The target is a DUF309 domain-containing protein from Desulfovibrio subterraneus.

Target sequence: MTAAGRTAKHAHLSAPLSEAERHLLTDEGIRLWNQGAWFACHEAFEALWMAETEQHRDVYKALIQMAAAMHHAERGNNTGAARLFNRACHLLQMRTTSADAAIGIDLVPALHWLQSVVHIVNEANTTTSPPPFRLKRL

Starting minibinder: MRKFTKEELEKLDEEMTKFFEEAREEILRRREQGDDDAFFDLFFDWMDLYQEFKDRMRELRKQA

Computed backbone of the complex, before any changes:
Amino acid sequence: MTAAGRTAKHAHLSAPLSEAERHLLTDEGIRLWNQGAWFACHEAFEALWMAETEQHRDVYKALIQMAAAMHHAERGNNTGAARLFNRACHLLQMRTTSADAAIGIDLVPALHWLQSVVHIVNEANTTTSPPPFRLKRL
Amino acid sequence: MRKFTKEELEKLDEEMTKFFEEAREEILRRREQGDDDAFFDLFFDWMDLYQEFKDRMRELRKQA
């Protein structure tokens, strides 16, 4: 079990994260995404989603959906991947202007990447994989 | 309809949070058994239900 998975199991739905814990999980989620560890990446962002009380929960949900979509694509489940990429793209499009600073992740290039991925996966008969993309701290 | 008191809403939130925690733990257990497709299907359903519950509780608290 990864450290992120252990944290997600330990995070009760009403338990807050300290600012230090939130930063560690954010760094961990970015690192896992950039390493292509999709399942572990979703676990890190799930812990952040669980701890978020209101305003940015949909942004964390989008990041979780991005990781799950890459996991499905890697296993050949292109229909599942396409659904999740479309949902994640919508959630990032609808985020508040303060979200990037509050989350600490540069989400502008993530949205641009998702928009290109959605275009690719919605085309019939494409076998093109999503282009590589790296998450960055803001 | 009679308004919920703040105490009633706190009790409801606590009881439903326990239910959501138990459901989440079961979904994680299924993933540990190696059924990744079932895990993601159930997990996103659970997220949607949990979010709807928290949104509804926020609405009810405004009325109490």
């Amino acid at each position: 079990m990864t450290a992120a998975g252990r944290t997600a199991k330990h995070a009760h739905l009403s338990a807050p994260l300290s600012e230090a814990e939130r930063h560690l999980l954010t760094d961990e989620g970015i690192r896992l995404w950039n390493q292509g560890a999709w399942f572990a990446c979703h676990e890190a962002f799930e812990a952040l989603w669980m701890a978020e009380t209101e305003q940015h929960r949909d942004v964390y949900k989008a990041l979780i959906q991005m990781a799950a979509a890459m996991h499905h694509a890697e296993r050949g489940n292109n229909t599942g991947a396409a659904r999740l990429f479309n949902r994640a793209c919508h959630l990032l499009q609808m985020r508040t202007t303060s979200a990037d600073a509050a989350i600490g992740i540069d989400l502008v290039p993530a949205l641009h990447w998702l928009q290109s991925v959605v275009h690719i996966v919605n085309e019939a008969n494409t076998t093109t994989s999503p282009p590589p993309f790296r998450l960055k701290r803001l | 309809m009679r308004k919920f008191t703040k105490e009633e809403l706190e009790k409801l939130d606590e009881e439903m949070t326990k239910f959501f925690e138990e459901a989440r733990e079961e979904i994680l257990r299924r993933r540990e058994q190696g059924d990744d497709d079932a895990f993601f299907d159930l997990f996103f359903d659970w997220m949607d239900l949990y979010q709807e519950f928290k949104d509804r509780m926020r609405e009810l608290r405004k009325q109490a």

Every structure here, and every verdict on whether a mutation helps, hurts or preserves binding, is computed rather than measured.

Should we expect F40Q to boost binding? The binder's F40, on helix 2, nestles among target F39, H42, A68, H71 and H72.

Prediction: No, expect little change. Glutamine only grazes target A68 and H72, the binder shifts, and its R31 and F39 lose their packing. The contacts don't explain why this costs so little.

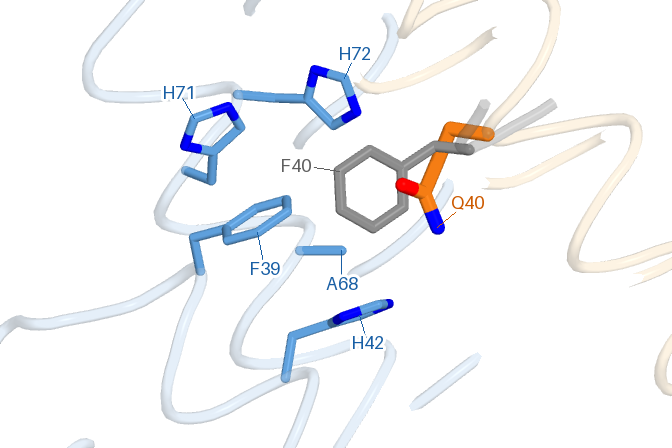
F40Q beside target F39, H42, A68, H71 and H72, with the old side chain gray, the new one orange and target residues blue. Dashes in these pictures mark polar contacts in a single prediction; the text counts only contacts that most of the models share.

Can R24S/F43I be regarded as beneficial? Binder R24, on helix 1, forms a salt bridge with target E46 and touches M50, while binder F43 rests against E46.

Prediction: No, it looks inconsequential. Both smaller side chains hardly reach the target, suggesting these contacts are dispensable in the starting design.

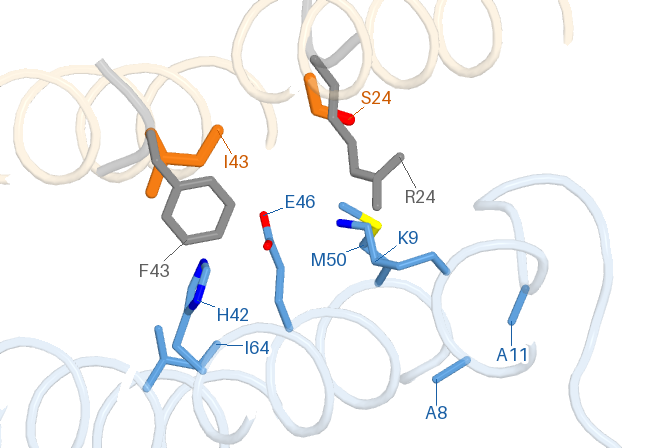
R24S/F43I with target A8, K9, A11, H42, E46, M50 and I64.

Does D37N/R58N make the association less stable? On helix 2, D37 brushes target H72 and N77, and R58 pairs with target E54.

Prediction: No, modelled stability is about the same. N37 hydrogen-bonds to target H72, while N58 gives up the salt bridge.

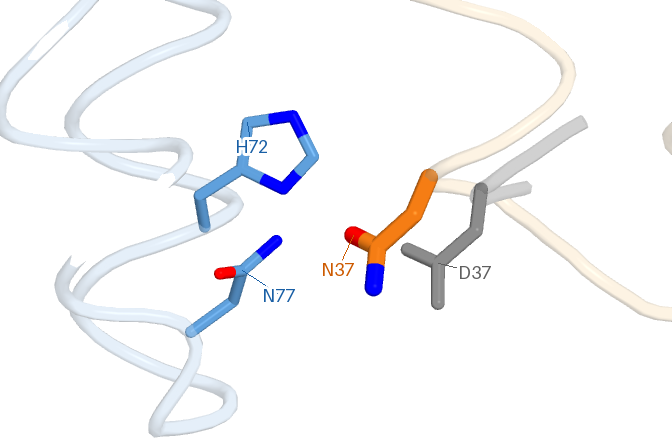
D37N with target H72 and N77.

How would R58H change the interaction? This candidate alters only the arginine paired with target E54.

Prediction: It likely wouldn't change it. Histidine finds no lasting partner, and binder Q51 settles against target R57. The E54 salt bridge seems expendable.

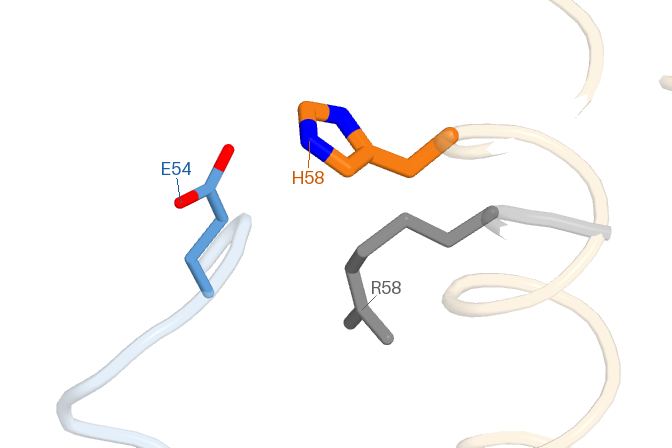
R58H with target E54.

Is M47Y a gain-of-affinity mutation? M47, midway along helix 2, lies against target W49 and K61.

Prediction: No, it reduces predicted affinity. No reliable bound structure emerges, but a rigid ring may not fit where flexible methionine does.

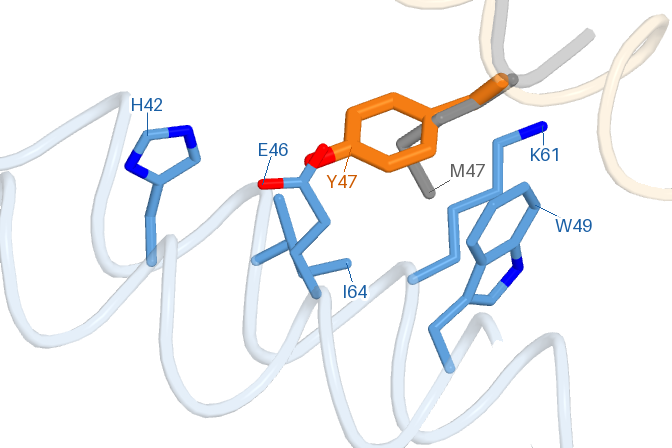
M47Y with target H42, E46, W49, K61 and I64.

What is the binding consequence of D13N? D13, on helix 1, has no persistent contact with the target.

Prediction: Enhanced binding is expected, and this candidate becomes the reference, the design that later mutations build on and are compared with. N13 also lacks a partner, and binder R58 loses its salt bridge, so the contacts leave the gain unexplained.

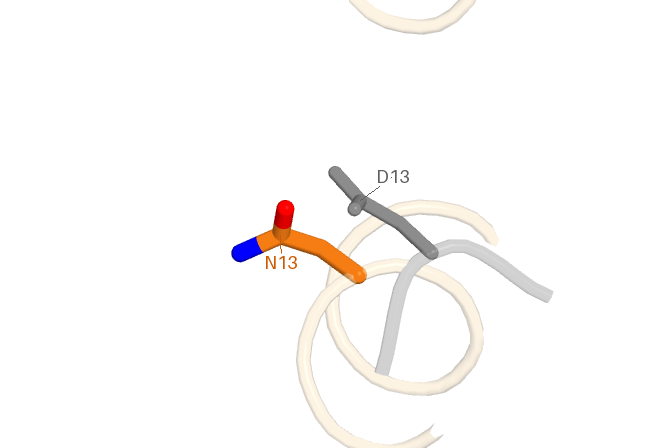
D13N, with no target residue near enough to draw.

Should we expect Q51E to boost binding? Q51, on helix 2, hydrogen-bonds to target D58.

Prediction: Yes, a boost is likely, and Q51E joins the reference. Glutamate hydrogen-bonds to target W49 and forms salt bridges with R57 and K61, while binder R58 regains target E54. The positive neighbours probably outweigh repulsion from target D58.

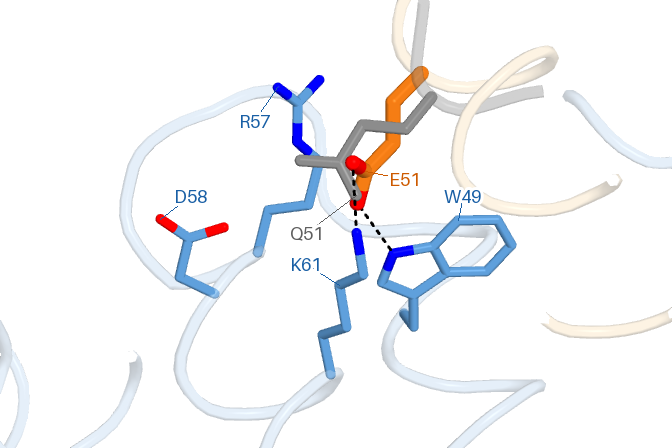
Q51E with target W49, R57, D58 and K61.

Can F39Y/R58A be considered good for engaging the target? Binder F39 leans on the target's F39 and H42. Binder R58 pairs with target E54 but sits near the like-charged R57.

Prediction: Yes, it is computed to be beneficial, and both mutations are kept. Y39 retains the packing and adds a hydrogen bond to target H42, A58 makes no contact, and binder F43 reaches target I64. The new bond, relief of repulsion, or both could be responsible.

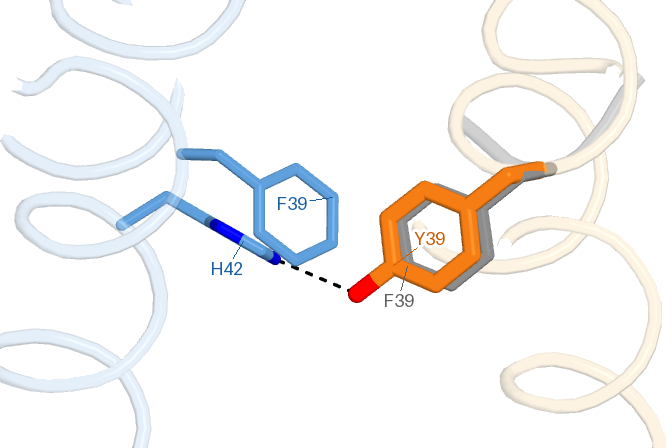
Binder F39Y with target F39 and H42.

Does F43Y/R61Y destabilise the association? On helix 2, F43 sits against target H42, E46 and I64, while R61 has no regular partner.

Prediction: Yes, the modelled association becomes far less stable. With no trustworthy bound structure to inspect, neither mutation can be singled out.

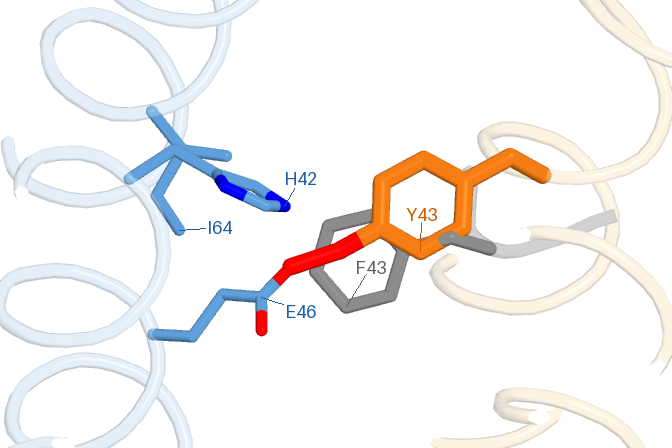
F43Y with target H42, E46 and I64.

How would E51Q/K54S change the interaction? Binder E51 bonds with target W49 and K61, and K54, a turn further along, skims target R57.

Prediction: It would likely weaken it. Q51 hydrogen-bonds to target W49 and D58, and S54 to R57, but position 51 loses its salt bridge, as does binder D36 with target R75. Neutral hydrogen bonds may be a poor trade for charge pairs here.

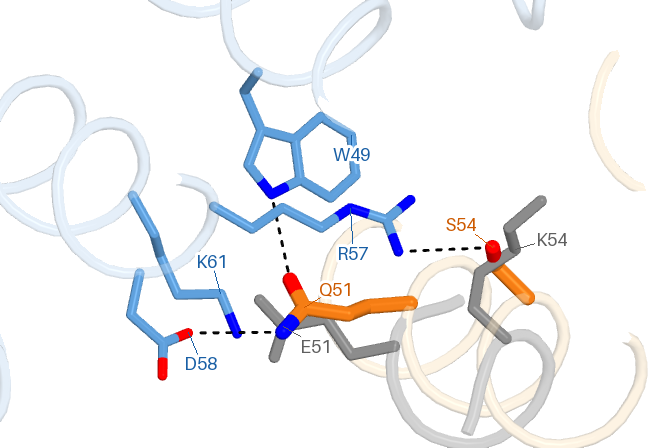
E51Q/K54S with target W49, R57, D58 and K61.

Does T17L/E21I/F44L bring a gain in affinity? On helix 1, T17 grazes target L13 and S14, and E21 rests on L13. On helix 2, F44 fits against target I64, Q65, A68 and L84.

Prediction: No, computed affinity falls sharply. L17 meets target L13, I21 loses contact, and L44 keeps only target L84. Binder D36 also loses its bonds to target H71 and R75. Leucine may underfill the largely nonpolar patch, though this candidate doesn't isolate it.

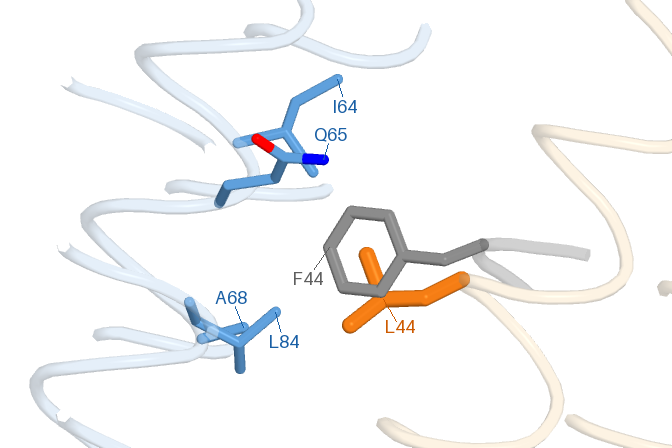
F44L with target I64, Q65, A68 and L84.

What does E25Q/E51K mean for binding? E25, on helix 1, just reaches target H10, while E51 engages target W49 and K61.

Prediction: Reduced binding is expected. Q25 has no stable contact, K51 only brushes target D58, and binder F43 and M47 lose some packing. Lysine plausibly suits the neighbourhood of target R57 and K61 poorly, although E25Q may contribute.

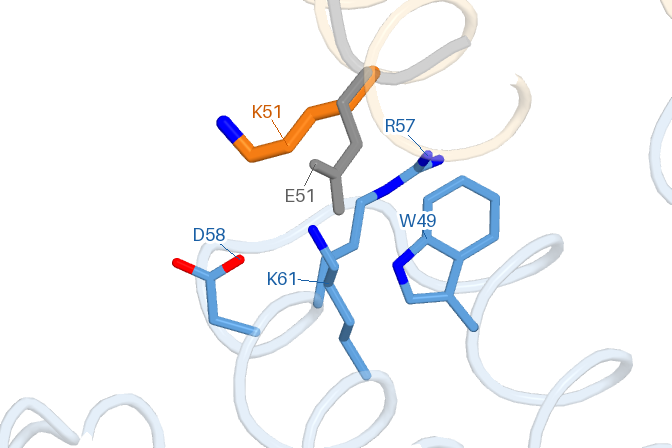
E51K with target W49, R57, D58 and K61.

Should we expect L28G/F43Y/K54R to boost binding? L28, on helix 1, lightly touches target E43. Binder F43 lies on target H42, E46 and I64, and K54 skims target R57.

Prediction: Yes, a boost is likely, and all three enter the reference. Y43 keeps its packing and hydrogen-bonds to target E46, while R54 bonds to the backbone of target M50 and E52. G28 makes no contact, and binder W46 leaves target L13. The new bonds may help, but since F43Y fares badly alongside R61Y, its value may depend on its companions.

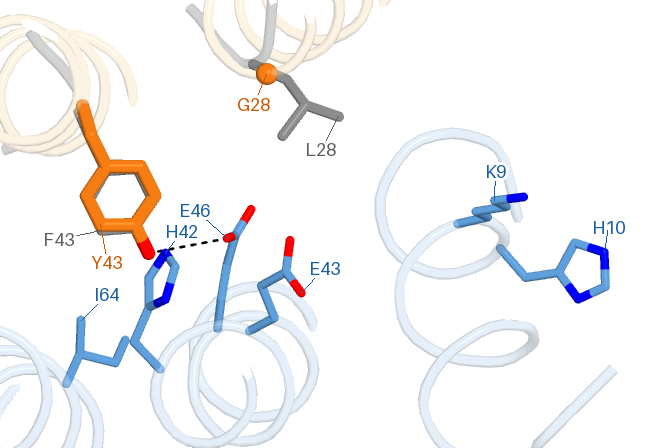
F43Y and L28G with target K9, H10, H42, E43, E46 and I64.

Can R2P/L12I/R61Y be counted as beneficial? These binder positions lie in the opening loop, helix 1 and helix 2, and none holds a target contact.

Prediction: No, it appears inconsequential. The replacements also stay off the target, and binder E21 loses a hydrogen bond to the backbone of target L13. R61Y seems tolerable in this setting.

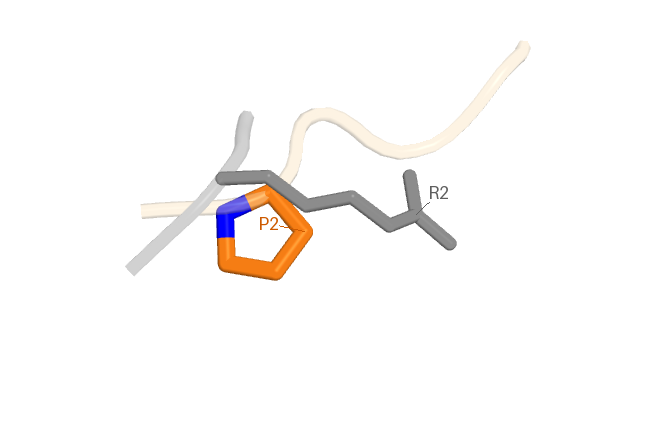
R2P, with no target residue close enough to show.

Does R2P/F4Y make the association less stable? Neither of these binder loop residues consistently touches the target.

Prediction: No, predicted stability is about the same, probably because the new residues remain outside the interface too.

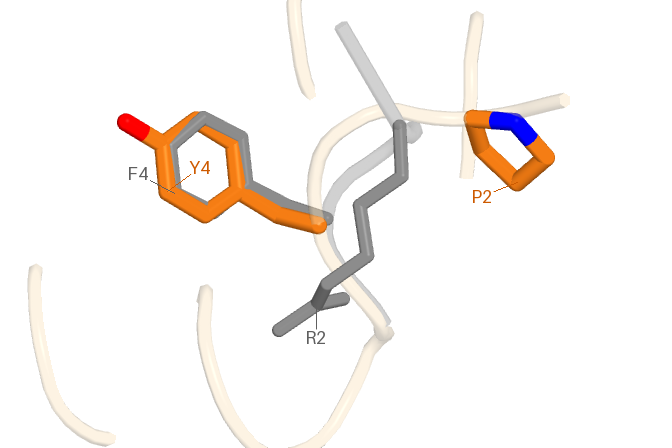
R2P/F4Y, with the old binder overlaid on the new pose and no target residue within drawing range.

How would R24I change the interaction? Binder R24 lies against target E46 in a salt bridge.

Prediction: It is expected to weaken it. Isoleucine only grazes target R6, and binder W46 and Y50 move from target M50 to L13. Since R24S/F43I is tolerated in the starting design, the lost bridge may not be the whole story: isoleucine itself or the changed surroundings could matter.

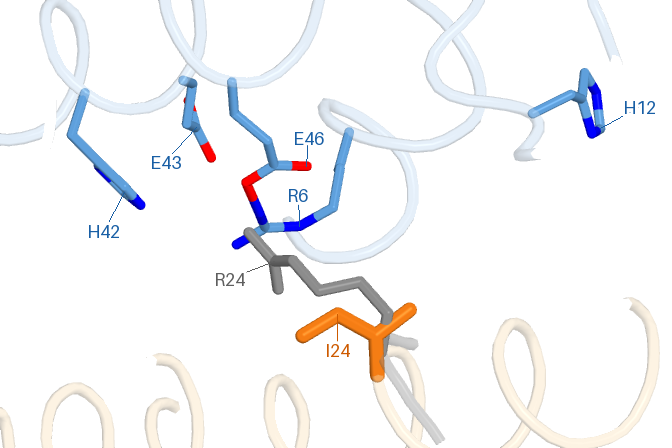
R24I with target R6, H12, H42, E43 and E46.

Is F40Q/F44N a gain-of-affinity pair? Binder F40 contacts target F39, H42, A68, H71 and H72, and F44 covers target I64, Q65, A68 and L84.

Prediction: No, modelled affinity drops steeply. Q40 hydrogen-bonds to target H72 and touches L84, N44 scarcely reaches the target, and binder R31 and D36 lose contacts. F40Q alone is neutral in the starting design, so suspicion falls on F44N or on losing both rings together.

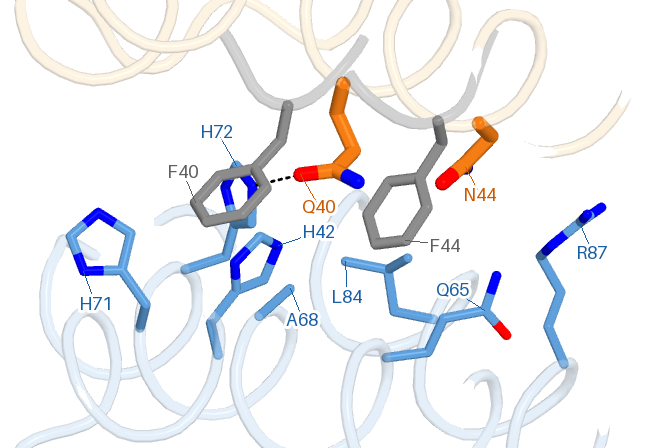
F40Q/F44N with target H42, Q65, A68, H71, H72, L84 and R87.

The best design overall carries D13N/L28G/F39Y/F43Y/Q51E/K54R/R58A and is predicted to bind far better than the start.

Final sequence: MRKFTKEELEKLNEEMTKFFEEAREEIGRRREQGDDDAYFDLYFDWMDLYEEFRDRMAELRKQA

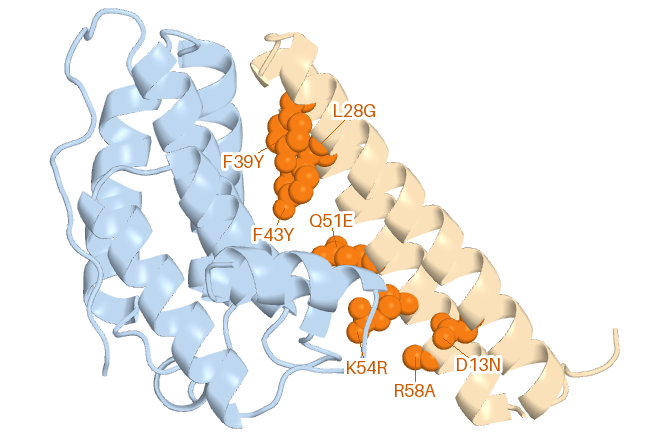
The final complex, with the target pale blue, the binder pale orange and side chains that differ from the start as orange spheres.

For this target, the predictions favor an aromatic and nonpolar face on helix 2, built from F40, F44, W46, M47 and Y50. Tyrosines at 39 and 43 add hydrogen bonds to target H42 and E46, and R54 reaches the target's backbone, though each arrives with other mutations.

Around that face, they favor complementary charges. The clearest case is binder E51 beside target R57 and K61. Binder D48 and D55 meet the same positive patch, D36 and D37 pair with target R75, D41 with target R83, and R24 with target E46.

The changes to avoid are tyrosine at 47, isoleucine at 24 and the F43Y/R61Y pair on its own. Judging from combined mutations, the predictions also disfavor shrinking F44 and removing or reversing the negative charge at 51.